Q: Which surface of the target, a DUF7662 domain-containing protein from Bacillus, does this minibinder cover?

Target sequence: MNNINTENQYFSLQNFLGNWTEYSILLSFRQIEIIIGEALPEAAYKYQVWWVNSEISGSHASWWLDVGYEVTEVELGEFVNFRKI

Starting binder: QPPPRRMTLEESQRLHNAAVRAIARIRAEGGAGLSDEEMVDVLRAEFPDEIPEELLEEARESLAVIVAGQ

Here is the predicted structure of the unmutated complex.
């Protein structure tokens, strides 16, 4: 049921975004990987669809959606823009 | 000679939403996931006029990512 590694990734990014006070956060892929403490999966580098704001329970989009941010722009391998809903 | 354009986040969001609906419908009917024909149907639904040639391969790859996550 619980995945300790998955929950650590969620906590790190969710905690970072939850403490952010501005409407918009631009993070490089490298900055995201530093925050979560491990590499993003290959799909995150290859496909825009990995970054979609999915409402499916348990999807990795909950990393940002659960704290009130949405992804608004992605340049694969470069950066992701998060904006407060 | 211009480089092939990539799918936008908006196009990817629309394709994702359509694929999720199609998978849910198929599972409710006792199906086991998207066949090749059903994937074509999802692509036609999201790109109703013509599937842009420069996006065909990326759209297929994106559907595979969506299906694998389901």
């Amino acid at each position: 049921m619980n995945n300790i590694n998955t929950e650590n990734q969620y906590f790190s990014l969710q905690n970072f975004l939850g403490n952010w006070t501005e409407y918009s956060i631009l993070l490089s892929f490298r900055q995201i990987e530093i925050i979560i403490g491990e590499a993003l999966p290959e799909a995150a580098y290859k496909y825009q669809v990995w970054w979609v704001n999915s409402e499916i329970s348990g999807s990795h989009a909950s990393w940002w959606l659960d704290v009130g941010y949405e992804v608004t722009e992605v340049e694969l391998g470069e950066f992701v823009n998060f904006r407060k809903i | 000679q211009p480089p092939p354009r990539r799918m936008t986040l908006e196009e990817s969001q629309r394709l994702h939403n359509a694929a999720v609906r199609a998978i849910a419908r198929i599972r409710a009917e006792g199906g086991a996931g998207l066949s090749d024909e059903e994937m074509v149907d999802v692509l036609r639904a999201e790109f109703p006029d013509e599937i842009p040639e420069e996006l065909l391969e990326e759209a297929r790859e994106s559907l595979a990512v969506i299906v694998a996550g389901q």

A: It covers mainly the target's helix and loops from Lys46 to Ile56, plus strand residues Val71 and Thr72. The binder's first helix supplies Leu9, Ser12, Gln13, His16 and Val20, while its third helix meets target Tyr47 and Val49. All structures and outcomes here are computed predictions, not experimental measurements. Each candidate is built on and compared with the best design so far, called the reference.

Q: What does S12T+V20K+S62I do to complex formation?

A: It is predicted to be strongly disfavoured. In the reference, binder Ser12 and Ser62 both lie against target Val49, and binder Val20 meets target Ile56. The candidate has no reliable pose, so crowding around Val49 is only a possible cause.

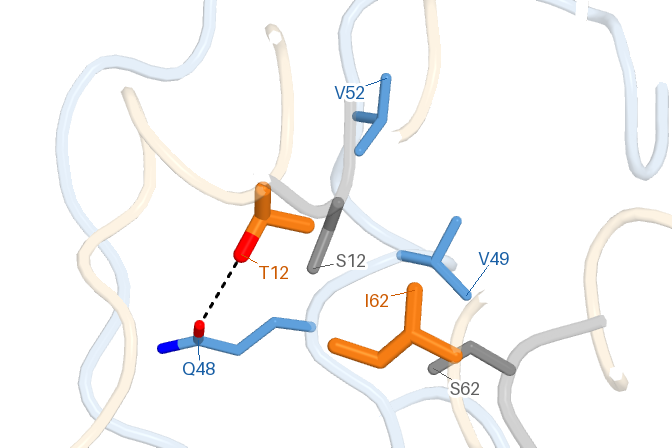
S12T and S62I beside target Gln48, Val49 and Val52, with old side chains gray, new ones orange and target residues blue. The close-ups each come from a single predicted structure, whose polar contacts are dashed; the text goes by what most predictions agree on, which may be fewer bonds.

Q: Is M7E+L9V+V20D+V65T an improvement on the reference?

A: No, it is a predicted step backward, with no dependable placement. Binder Leu9 normally nestles among target Trp51, Val52, Val71 and Thr72. Shortening it, while making binder Val20 and Val65 polar, plausibly weakens hydrophobic packing.

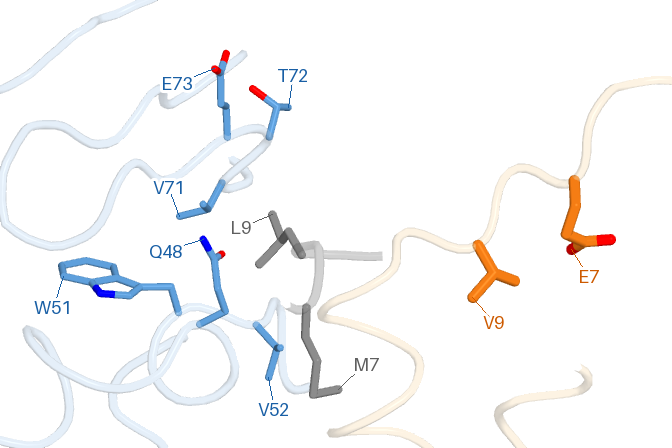
L9V and M7E, laid onto the earlier pose, near target Gln48, Trp51 and Val52.

Q: Does R6N+L9V+E61Y compromise recognition of the target?

A: Yes, predicted recognition suffers. In the reference, binder loop residue Arg6 hydrogen-bonds to the backbone of target Lys46, and binder Glu61 rests on target Tyr47. Both change along with Leu9, and the uncertain pose leaves the cause open.

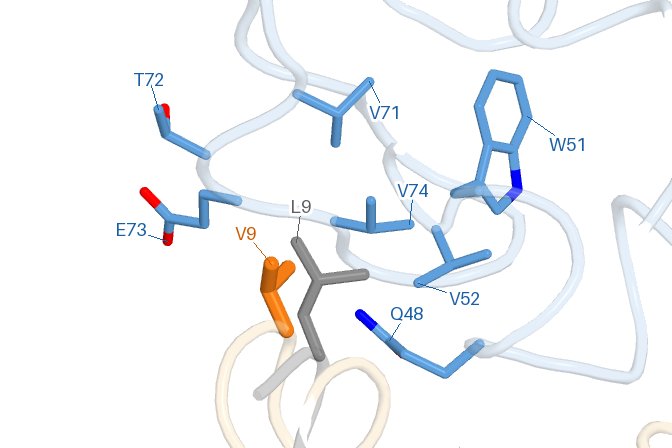
L9V among target Trp51, Val52, Val71 and Thr72.

Q: Is binding lower or higher after I66V?

A: Higher, by prediction, so this becomes the reference. Ile66, in the binder's third helix, presses on target Val49, whereas valine only grazes it, and binder Glu61 gains a hydrogen bond to target Tyr47. The smaller side chain may let the helix settle more comfortably.

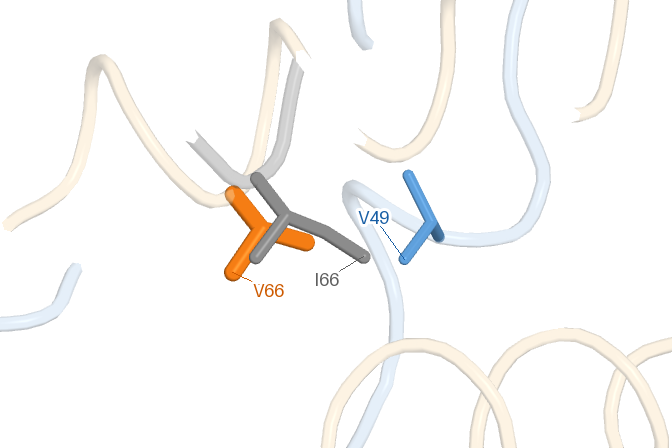
I66V beside target Val49.

Q: Which direction does binding move with M7H+L9W+S12L+Q13Y?

A: Sharply downward in the prediction, and no credible pose emerges. Binder positions 9, 12 and 13 already touch the target, with Gln13 hydrogen-bonding to the backbone of target Asn53. Enlarging them all probably overfills this face of the first helix.

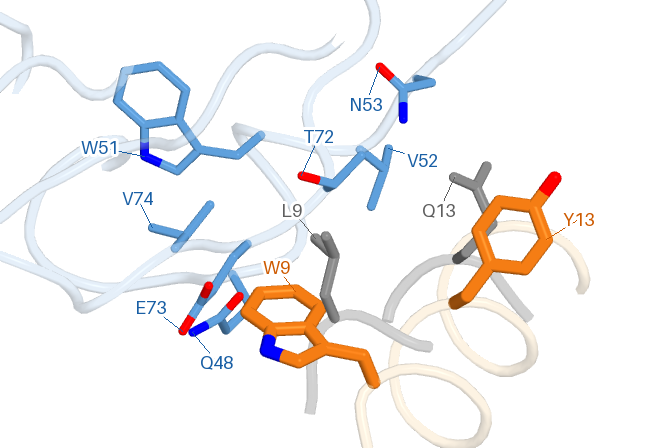
L9W and Q13Y, laid onto the earlier pose, near target Trp51, Val52 and Asn53.

Q: How does L9I+H16Y+E58P+S62E affect complex formation?

A: It is predicted to be disfavoured. Binder Ile9 keeps leucine's partners, Tyr16 additionally reaches target Val49 and Ile56, and binder Glu62 hydrogen-bonds to the backbone of target Gln48 and Val49. However, binder Glu61 loses its bond to target Tyr47. The added contacts do not explain the decline; proline may strain the third helix.

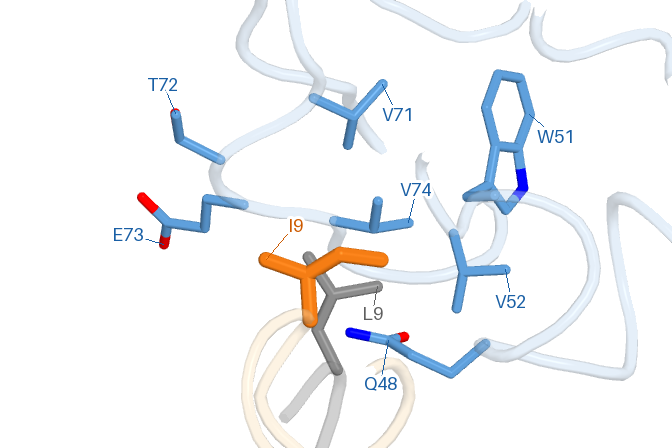
L9I among target Trp51, Val52, Val71 and Thr72.

Q: Does R6G+S12N+Q13K+V65L improve on the reference?

A: No, it is predicted to be a large step backward. Binder Val65 sits against target Tyr47 and Val49, where leucine might fit poorly, and the substitutions at 12 and 13 also alter contact residues. Without a trustworthy pose, none can be singled out.

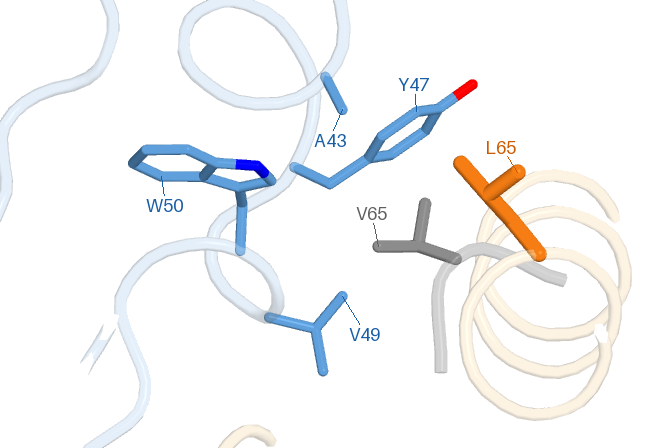
V65L, laid onto the earlier pose, near target Tyr47, Val49 and Trp50.

Q: Does S62N compromise recognition?

A: Yes, severely, according to the prediction. Binder Ser62 lies against target Val49, and the asparagine candidate cannot be placed reliably. The larger amide seems poorly accommodated in this particular sequence, though the contacts do not show why.

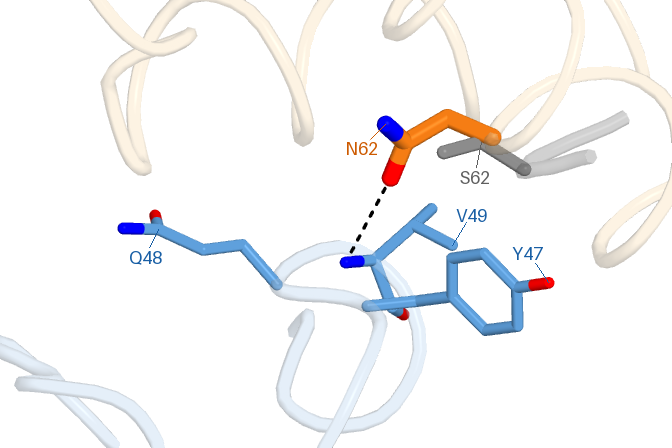
S62N beside target Tyr47, Gln48 and Val49.

Q: Is binding lower or higher after E11L+S12A+S62N?

A: Predicted binding is higher, and all three join I66V in the reference. Binder Asn62 now hydrogen-bonds to the backbone of target Gln48 and Val49, a job that suits an amide. Binder Ala12 keeps serine's packing on those residues, while Leu11 has no lasting target contact. Elsewhere, binder Met7 and the Leu9 backbone engage target Gln48, and binder Arg6 gains a salt bridge to target Glu75, although binder Glu61 loses its hydrogen bond. Since S62N alone fares badly, alanine may be making room for it.

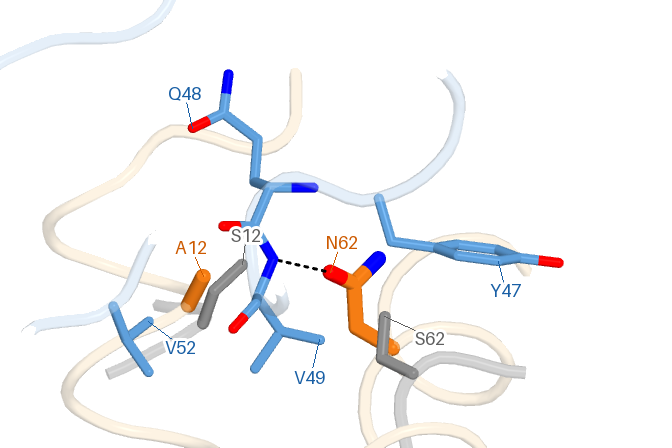
S12A and S62N around target Gln48 and Val49.

Q: Which way does binding move with T8N+G69A?

A: Upward, as modelled, and both are kept. Binder loop position 8 only brushes target Gln48 either way, position 69 makes no stable contact, and the Arg6 salt bridge disappears. The contacts do not explain the gain, but alanine may steady the third helix better than glycine.

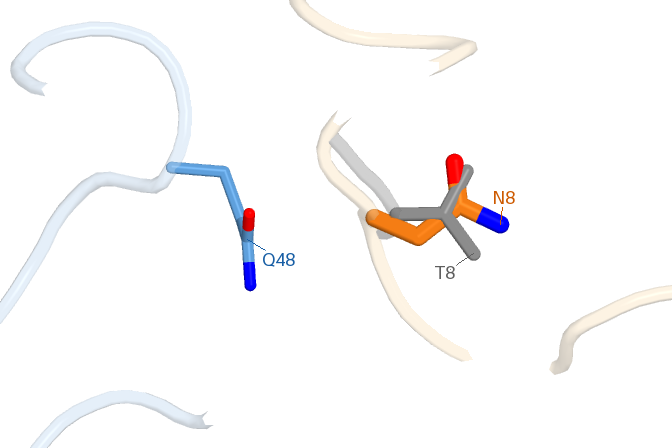
T8N beside target Gln48.

Q: What is the effect of P4R+P48E on complex formation?

A: It is predicted to be disfavoured. Binder positions 4, in a loop, and 48, in the second helix, have no steady hold on the target before or after, so any effect is presumably indirect.

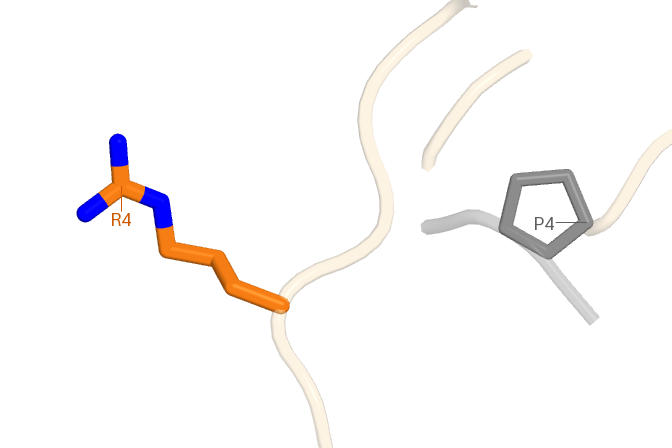
P4R, with the old binder laid onto the new pose and no target residue close enough to draw.

Q: Is P3R+N17D+R44M+P48E an improvement?

A: Yes, a predicted improvement, and it becomes the reference. Of the new residues, only Asp17 in the first helix reaches the target, skimming its Ser54. Binder His16 leaves target Ser54 to hydrogen-bond with Ser57 and lean on Val49, which binder Ala12 no longer packs against. That rearrangement may help, but no single substitution can take the credit.

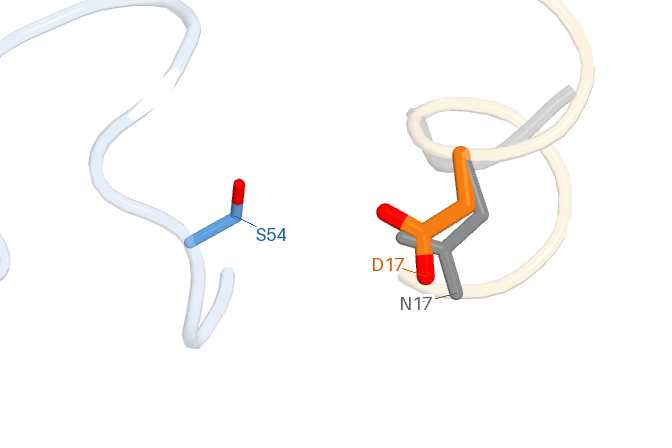
N17D beside target Ser54.

Q: Does R3Q+E58V compromise recognition?

A: Yes, the predicted loss is large. Binder loop position 3 stays off the target, and position 58 in the third helix loses only a glancing touch on target Gln48. Such small contact changes do not account for it.

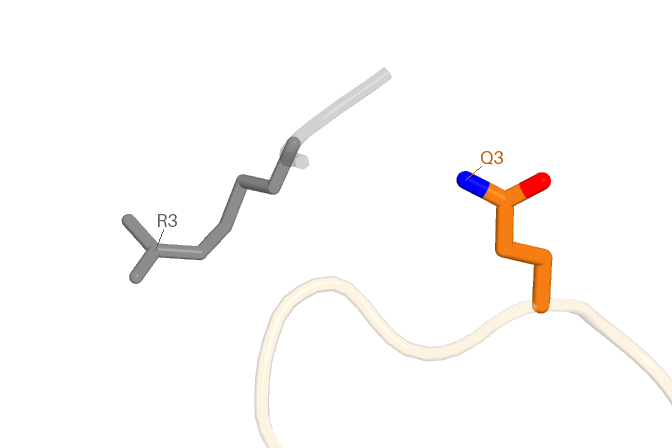
R3Q, with the old binder laid onto the new pose and no target residue close enough to draw.

Q: Is binding lower or higher after Q13N?

A: Lower, by prediction. Binder Asn13 keeps the contact with target Val52 and the hydrogen bond to the Asn53 backbone, but no longer packs against Asn53. Glutamine's extra methylene probably gives the reach to do both.

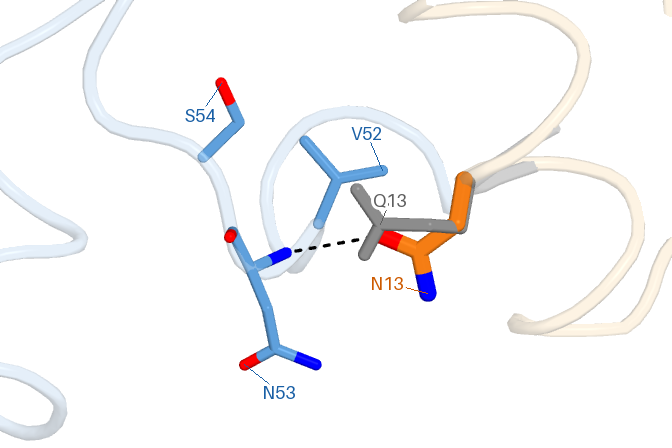
Q13N beside target Val52, Asn53 and Ser54.

Q: Where does binding go with Q13E+V20A?

A: Steeply downward in the prediction. Binder Glu13 still hydrogen-bonds to target Asn53, but no longer to its backbone, perhaps because a carboxylate lacks the amide's donor. Binder Ala20 hardly reaches target Ile56, which valine covers. Either loss could matter.

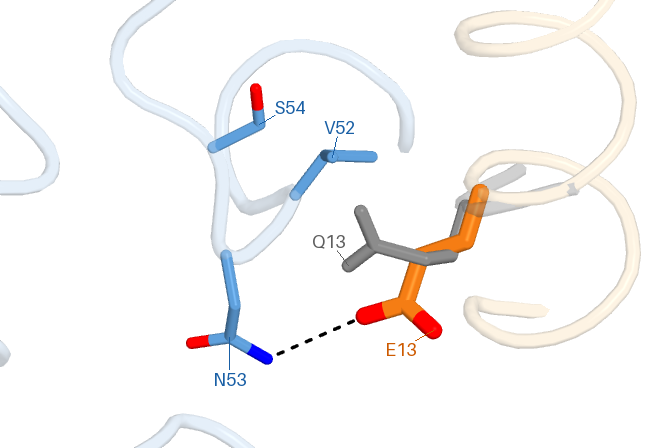
Q13E beside target Val52, Asn53 and Ser54.

Q: What does L9D+E61A+N62D do to complex formation?

A: It is predicted to be strongly disfavoured, with no settled pose. Binder Asp9 would bring charge against target Trp51 and Val52, binder Ala61 would offer target Tyr47 less surface, and binder Asp62 lacks asparagine's hydrogen-bond donor. All are plausible costs.

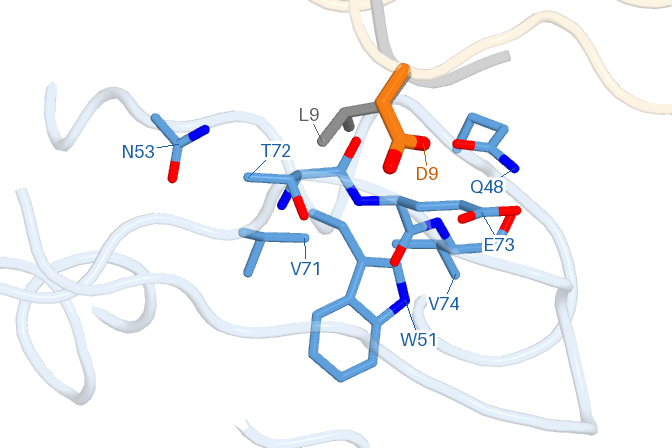
L9D, laid onto the earlier pose, near target Trp51, Val71 and Thr72.

Q: Is A12S+N62S an improvement on the reference?

A: No, it is a predicted step backward. Binder Ser62 still touches target Val49 but loses the backbone bonds to Gln48 and Val49. Binder Ser12 regains contact with Val49, and binder His16 returns from target Ser57 to Ser54. As binder Leu11 stays, this suggests that the Ala12 and Asn62 pair itself contributes.

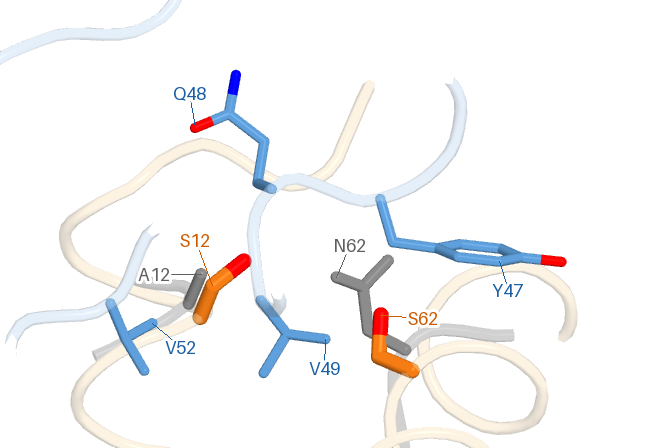
A12S and N62S around target Gln48 and Val49.

Q: Does A12V+Q13M+N62D+A69G compromise recognition?

A: Yes, predicted recognition falls sharply, and the pose is unresolved. The binder loses the amides at 13 and 62 that bond to target backbone, along with Ala69, which by now rests on target Ser57. Valine at 12 may also crowd target Gln48.

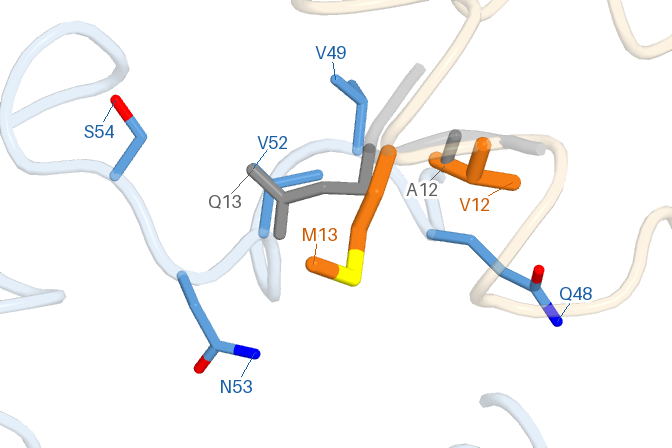
Q13M and A12V near target Gln48, Val49, Val52 and Asn53.

Q: Is binding lower or higher after E58Y+V66L+A69G?

A: Much lower, as computed, with no convincing placement. In the reference, binder Glu58 skims target Gln48 and binder Val66 sits against target Val49. Added bulk at these positions, plus a flexible glycine, could unseat the third helix.

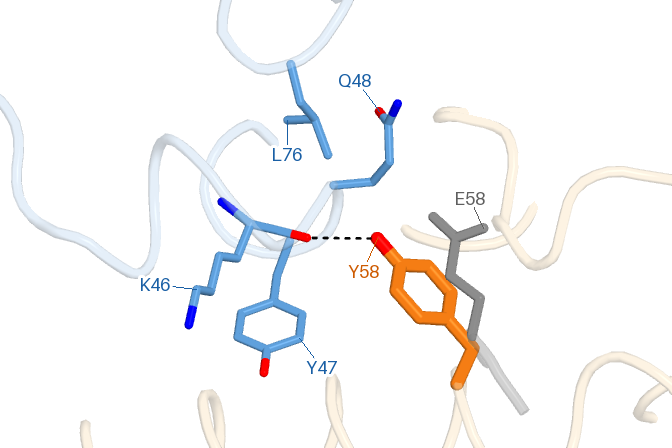
E58Y near target Lys46, Tyr47, Gln48 and Leu76.

Q: Which design comes out best overall?

A: The one carrying P3R+T8N+E11L+S12A+N17D+R44M+P48E+S62N+I66V+G69A. It is predicted to bind far better than the start, with a confidently modelled interface.

Final binder: QPRPRRMNLELAQRLHDAAVRAIARIRAEGGAGLSDEEMVDVLMAEFEDEIPEELLEEARENLAVVVAAQ

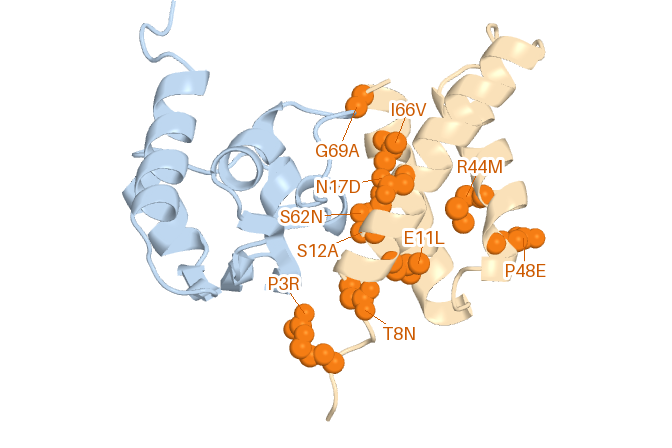
The whole final complex, with the target pale blue, the binder pale orange and side chains that differ from the start as orange spheres.

Q: What does this target want from a binder?

A: On the binder's first helix, the predictions favour leucine at 9 against target Trp51, Val52, Val71 and Thr72, and glutamine at 13 reaching the target's Asn53 backbone. The best design also keeps His16 bonded to target Ser57 and Val20 against target Ile56.

Around target Gln48 and Val49, they favour a small alanine at binder position 12 together with a backbone-bonding asparagine at 62. Along the third helix, Glu61 and Val65 cover target Tyr47, valine suits position 66 better than isoleucine beside target Val49, and binder Ala69 meets target Ser57.

They disfavour shortening binder Gln13 and introducing Asn62 on its own. Candidates that replace Leu9 or Val20, put anything larger than serine at 12, or place an acid at 62 also fare worse, though always alongside other substitutions, so those warnings are less certain.